The target is bacterial 6-carboxy-5,6,7,8-tetrahydropterin synthase.

Target sequence: MIHLVRKVQFCAAHRLHTDKLSIEENKRVYGICNNENGHGHNYELEVTIAGEVDPITGMVMDLKELKEIIEKEIVDKVDHKNLNFDVDFLEGLVPTAEVVTMKFWEILEDKIPHGKLYRIRLWESSNNVVEFYGN

Starting minibinder sequence: SKELAKKIMKSAKKTLEENRSLFTDEEFDEIYSVAEELLEGVDEETAKKGIKAAKRLDKLRKEHGGNDDLTFIVIEFYAFLRRNGYADLVNQ

Predicted structure:
Amino acid sequence: MIHLVRKVQFCAAHRLHTDKLSIEENKRVYGICNNENGHGHNYELEVTIAGEVDPITGMVMDLKELKEIIEKEIVDKVDHKNLNFDVDFLEGLVPTAEVVTMKFWEILEDKIPHGKLYRIRLWESSNNVVEFYGN
Amino acid sequence: SKELAKKIMKSAKKTLEENRSLFTDEEFDEIYSVAEELLEGVDEETAKKGIKAAKRLDKLRKEHGGNDDLTFIVIEFYAFLRRNGYADLVNQ
């Protein structure tokens, strides 16, 4: 079993807030991420495909095709965007790193033509990563 | 809404002021004046100025290692323009 890994970068802005909590609860739960004006992050996205090497081609999957899928389905939709109101698949959701990562999985899962989506990792900063294996 | 768009640009201006030290006097004055023009009204000419300012800010953001406040300002310039009907111009 071989793991192919593609990394891409994008930037986005968000505010963490829910009407399901009081003003004080939002401030306590989200801290500085609840700032009414919002804030920006420089995200790093890692997509891992697991599969076997095709004995004819020597590939698990074409890396150029993987790049194009990630750009079309994810990066073009979130890059330089405000996640609270410029991204259709996040409408009505609190755009935490966890929620964003789970939505990326949901979008990509059925779009991998060879091999299988194994893991997504999303960094909001160099120190913090969210991992998701789809289960 | 127009009220949301004005809040967006006012927030970008405040963040510019808070990060004044990242700019030369010329850079700050040029970018800040574009933000003020956008708040007064948006047409195709001022939208193009907004995009030029955002691209200049994006270059500065990259030079400062992806500074979060500069990232926010860039995105808010683009968000403002999208809210004012210039999404197609932004996406070029």

Nothing here is measured: all structures and outcomes are computed predictions.

The first variant carries A79N, in the binder's helix 4, and the predicted effect on binding is a loss. Alanine only grazes target D86, whereas asparagine hydrogen bonds to it. However, binder I75 loses its packing against target N82, so the new bond may come at the expense of the neighboring fit. The starting design remains the current lead.

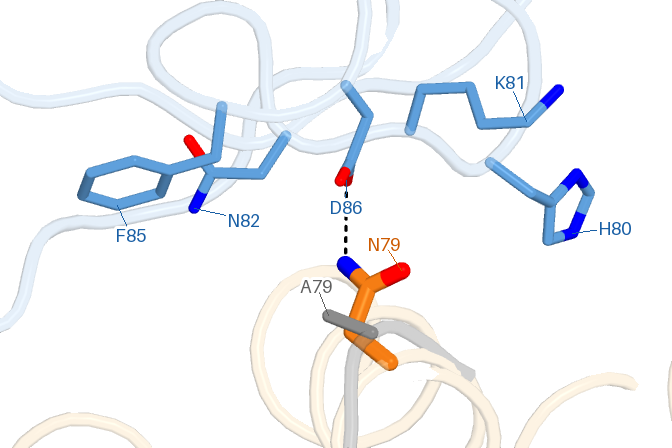
A79N, with the old side chain in gray, the new one in orange, and target H80, K81, N82, F85 and D86 in blue. Here and below, any dashes link polar atoms that lie close in one sampled model; the text follows the consensus of the predictions, so the two can differ.

With E76Q, also in helix 4, recognition of the target is expected to improve. Glutamate hardly reaches target N82, but glutamine hydrogen bonds to it, plausibly because an amide can donate as well as accept. Binder T15 also gains a hydrogen bond to target N37, although some packing on target G40 and F85 is lost. E76Q is carried forward in the current lead.

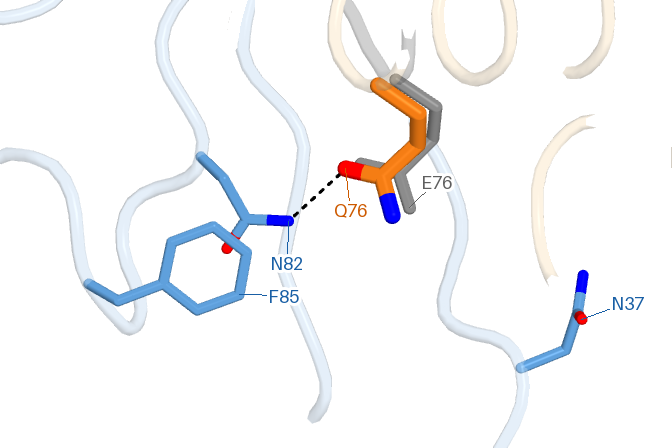
E76Q beside target N37, N82 and F85.

Combining D68Y and R83I, at opposite ends of helix 4, gives a modelled interface that is likely worse than the current lead's. Aspartate 68 rests against target G40, while tyrosine lies against target N42 instead. Isoleucine 83 gives up the arginine's marginal contact with target F85 and D86. Either mutation could be responsible, and neither is kept.

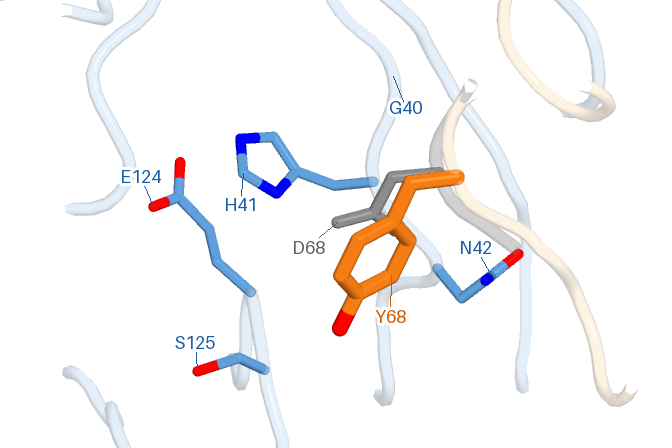
D68Y with target G40, H41, N42, E124 and S125.

The D68H variant is predicted to bind worse and is dropped. Histidine sits against target G40 just as aspartate does, so the contacts do not explain the loss. The position may prefer a negative charge or accommodate a ring poorly.

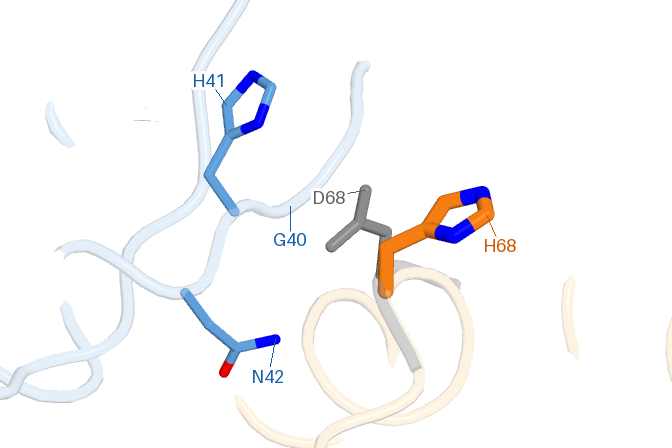
D68H next to target G40, H41 and N42.

For I8L with T15V, both in helix 1, the computed result is a loss. Leucine 8 preserves the contact with target F85. Valine resembles threonine in shape but has no hydroxyl, so the hydrogen bond from position 15 to target N37 disappears. That is a plausible cause, though the pairing leaves it unproven, and both mutations are discarded.

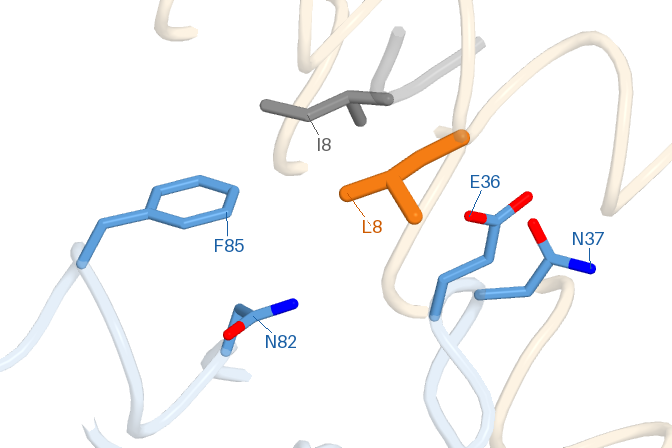
I8L among target E36, N37, N82 and F85.

Should F72L and I75V be made in the middle of helix 4, recognition is expected to stay about the same. Leucine 72 holds target G38 and H39 but lets go of A13 and N37, and valine 75 loses only target C11. The hydrogen bonds from binder T15 and Q76 vanish, while binder R61 and T71 gain packing on target C11 and G40 respectively, perhaps in compensation. The current lead stands.

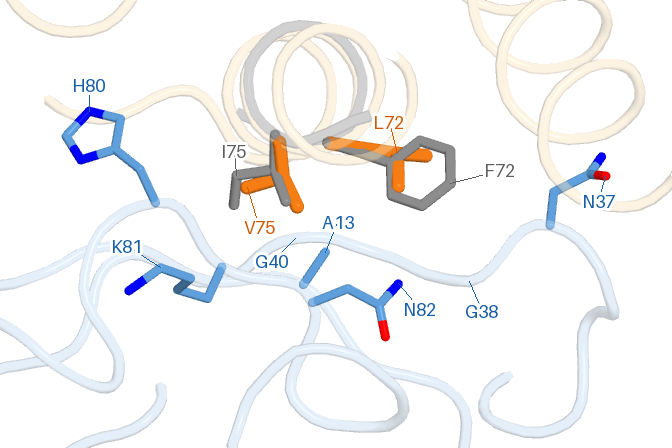
F72L and I75V with target A13, N37, G38, G40, H80, K81 and N82.

With N67Q in the loop before helix 4 and I75M within the helix, the predicted interface is far worse than the current lead's. Position 67 loses a faint contact with target N42, and methionine 75 lacks isoleucine's packing on target C11 and N82. Binder T15 and T71 also lose their hydrogen bonds to the target. A long, unbranched side chain may fit poorly at 75, but its effect is not isolated. The pair is rejected.

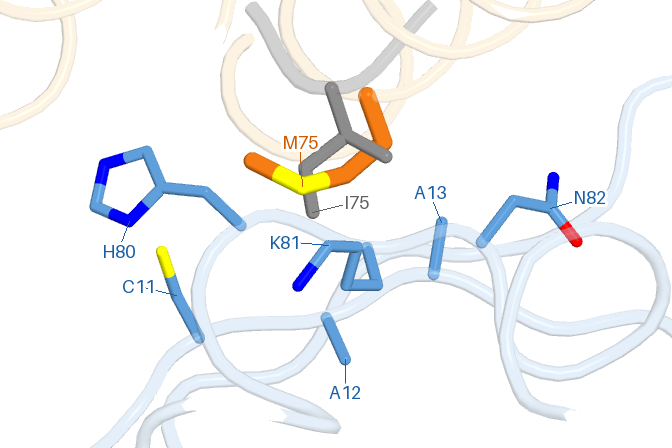
I75M amid target C11, A12, A13, H80, K81 and N82.

The variant with D58K in helix 3 and R82K in helix 4 is predicted to bind far worse. Reversing the charge at 58 removes a hydrogen bond to target H80, and binder R61 switches its own bond from target N42 to H80. Lysine 82 stays near the positive charge of target K81 without the packing that arginine provides. A new salt bridge between binder R83 and target D86 does not rescue the variant.

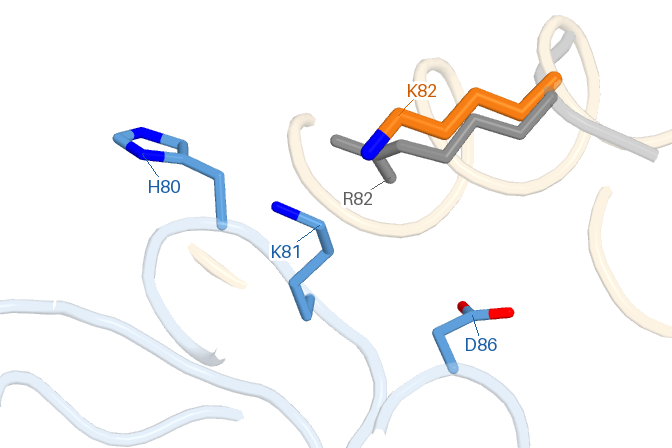
R82K near target H80, K81 and D86.

For I75V together with R83Q, both in helix 4, the binding prediction is a gain. Valine gives up target C11 but still nestles against A12, A13, H80, K81 and N82. Arginine 83 skims target F85 and D86, and glutamine skims only F85. These contacts do not explain the improvement, although less positive charge near target K81 might help. Both mutations join E76Q in the current lead.

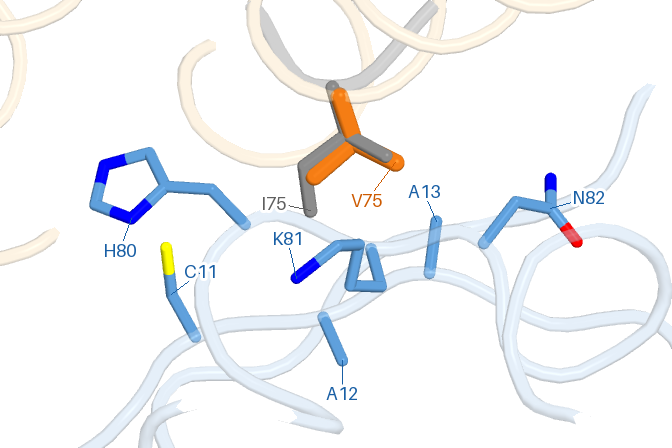
I75V surrounded by target C11, A12, A13, H80, K81 and N82.

If V74I and R82Y are made in helix 4, recognition is expected to deteriorate. Position 74 scarcely meets target H80 with either residue. Tyrosine 82 still lies against target K81 and D86 but cannot form the salt bridge that arginine makes with D86 in the current lead. Losing that charge pair may outweigh relief from the repulsion of target K81. Neither mutation is retained.

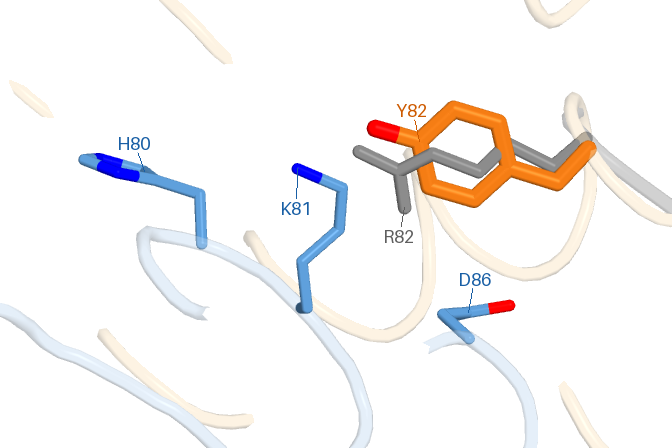
R82Y beside target H80, K81 and D86.

The modelled interface for F72V is far worse than that of the current lead. Phenylalanine spans target A13, N37, G38 and H39, while valine reaches only H39. Binder T15, D68 and Q76 lose their existing hydrogen bonds to the target, and new ones to target N37 do not make up for it. This single mutation suggests that the broad ring both covers the surface and steadies the polar contacts around it. Phenylalanine stays.

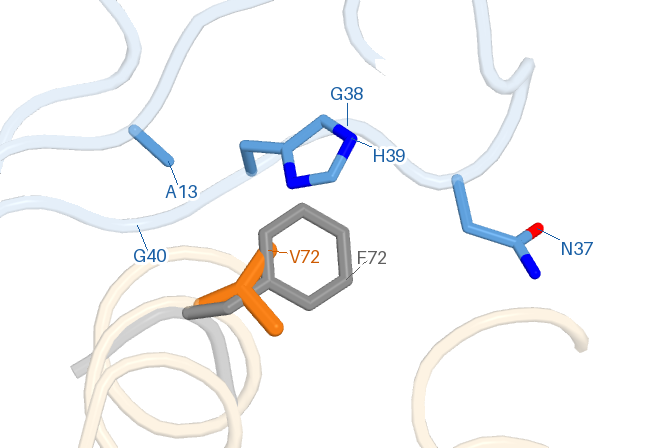
F72V against target A13, N37, G38, H39 and G40.

The variant pairing Y78W and A79K in helix 4 is computed to bind far worse. Tryptophan keeps tyrosine's contact with target H80, and lysine adds packing on target F85 and a salt bridge to D86. Meanwhile, binder L4 and I8 come away from target F85, and binder S11 from target N37. The added bulk may displace helix 1, and the pair is dropped.

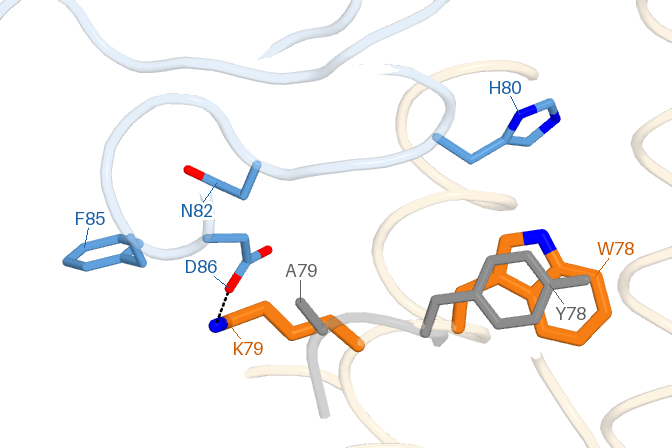
Y78W and A79K with target H80, N82, F85 and D86.

For R61I, in helix 3, the predicted effect is a loss. Arginine leans on target C11 and hydrogen bonds to target N42, which the shorter, nonpolar isoleucine only brushes. The backbone bond from binder G66 to target N42 goes too. Arginine's reach and donor groups appear to matter more than the contacts gained elsewhere with target H80, so it is kept.

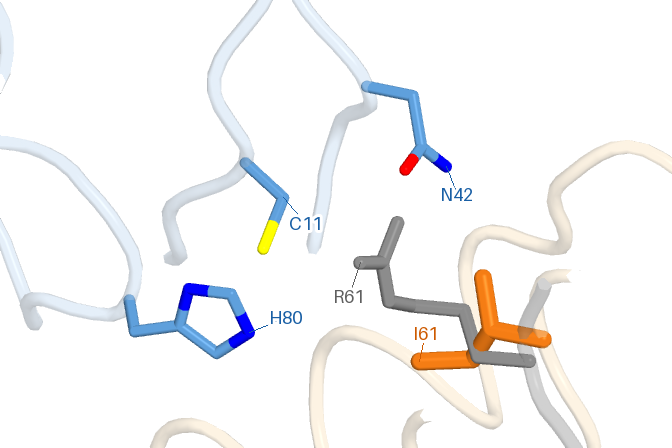
R61I near target C11, N42 and H80.

With D68E, recognition is expected to continue essentially unaltered. Glutamate stays against target G40 and trades the hydrogen bond to target N42 for packing and a hydrogen bond with H41. Set beside the histidine and tyrosine variants, this suggests that an acid of either length suits the position. The current lead keeps aspartate.

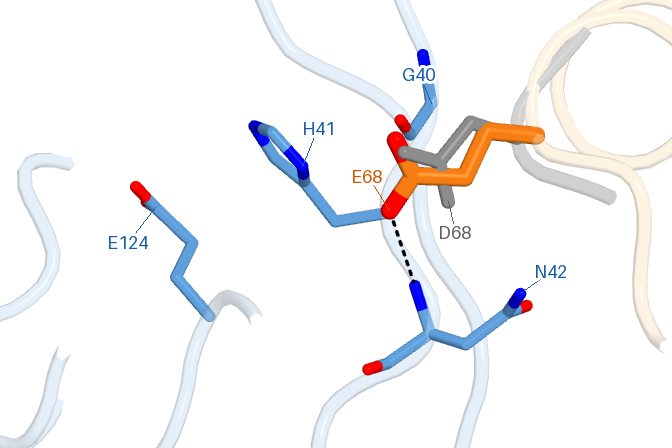
D68E alongside target G40, H41, N42 and E124.

The interface predicted for N91D, in helix 5, is about equal to the current lead's. Asparagine has no stable contact with the target, and aspartate only just reaches target K81. Opposite charges probably offer little when they meet so loosely, and the mutation is not adopted.

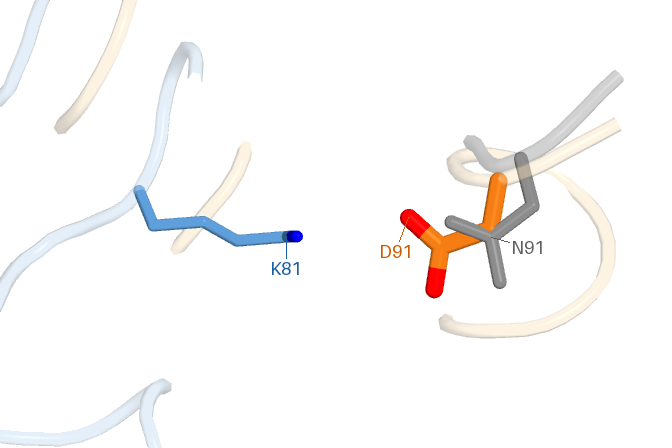
N91D and target K81.

The variant with F72H and Q76L is predicted to bind far worse. Histidine 72 retains target N37, G38 and H39 and adds a hydrogen bond to the N37 backbone, but loses A13. Leucine 76 cannot make glutamine's hydrogen bond to target N82. The smaller, more polar ring and the missing amide could each contribute, and both mutations are set aside.

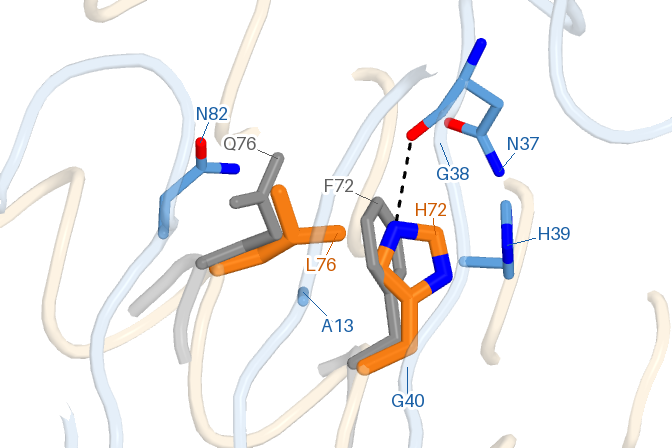
F72H and Q76L with target A13, N37, G38, H39, G40 and N82.

For S11G in helix 1 with N84A in helix 4, the binding prediction is no appreciable change. Serine's packing on target N37 gives way to a hydrogen bond from the glycine backbone, possibly an even trade. Position 84 has no lasting target contact before or after. The current lead is unchanged.

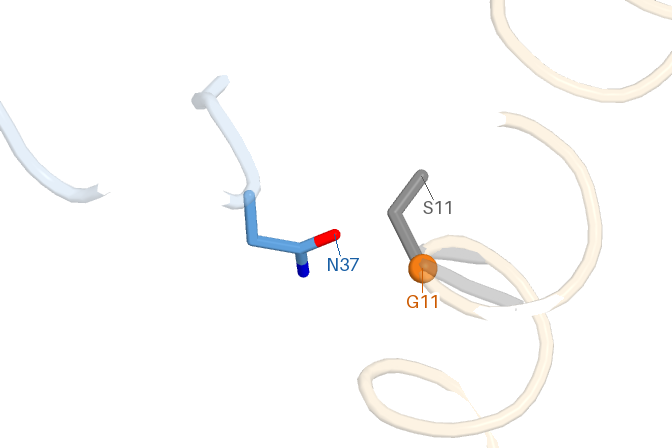
S11G next to target N37.

Should K14N in helix 1 be combined with F72I, recognition is expected to deteriorate sharply. Position 14 loses a glancing contact with target N37. Isoleucine 72 covers target G38 and H39 but not A13 or N37, and binder T15, D68 and Q76 lose their hydrogen bonds to the target. The resemblance to F72V points toward position 72, although K14N may contribute. Neither is kept.

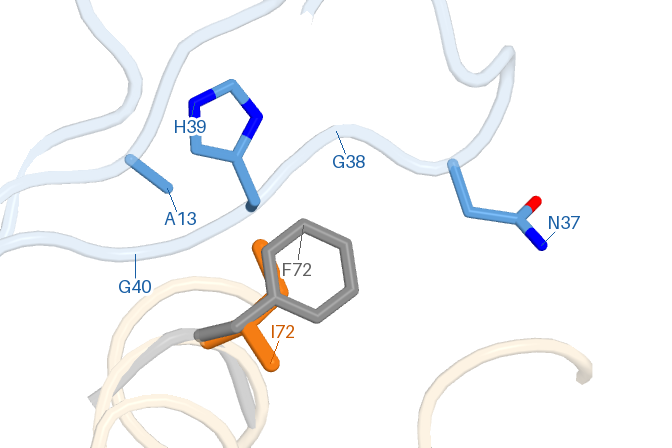
F72I beside target A13, N37, G38, H39 and G40.

The best design overall carries I75V, E76Q and R83Q. It is predicted to bind far better than the starting design, and its interface is modelled with confidence.

Final sequence: SKELAKKIMKSAKKTLEENRSLFTDEEFDEIYSVAEELLEGVDEETAKKGIKAAKRLDKLRKEHGGNDDLTFIVVQFYAFLRQNGYADLVNQ

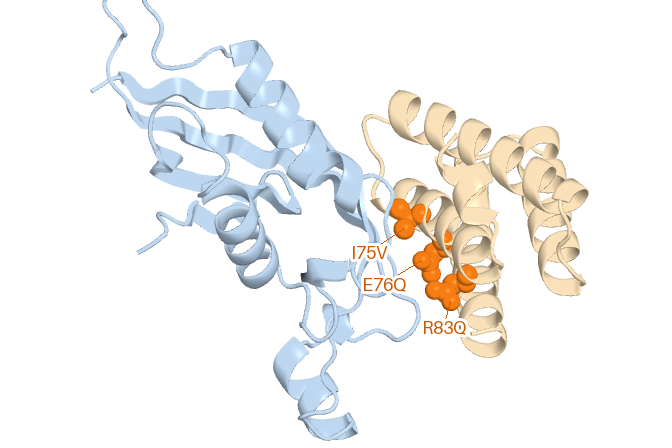
The final complex, with the target in pale blue, the binder in pale orange, and the side chains changed by I75V, E76Q and R83Q as orange spheres.

Against this target, the predictions favor an interface centered on binder helix 4, with phenylalanine at 72 spread over target A13 and N37 to H39. Leucine is tolerated there alongside I75V, whereas variants with valine, isoleucine or histidine fare far worse. Position 75 appears to suit a compact, branched hydrophobic residue between target A12, A13 and H80 to N82. Valine is favored there together with glutamine at 83, though their contributions are not separated.

Around this core, the predictions favor polar partners: glutamine at 76 for target N82, arginine at 61 for target N42, and an acid at 68 beside target G40. With less certainty, because the evidence comes from paired mutations, they support threonine at 15 for target N37, aspartate at 58 for target H80, and arginine at 82 for target D86. The best design also retains binder T71 against target C11, G40 and N42, binder Y78 against target H80, and binder L4 and I8 against target F85. The changes to avoid are beta-branched residues at 72, rings at 68, and probably larger residues at 79, where variants that gain a hydrogen bond or salt bridge lose packing elsewhere and are predicted to bind worse.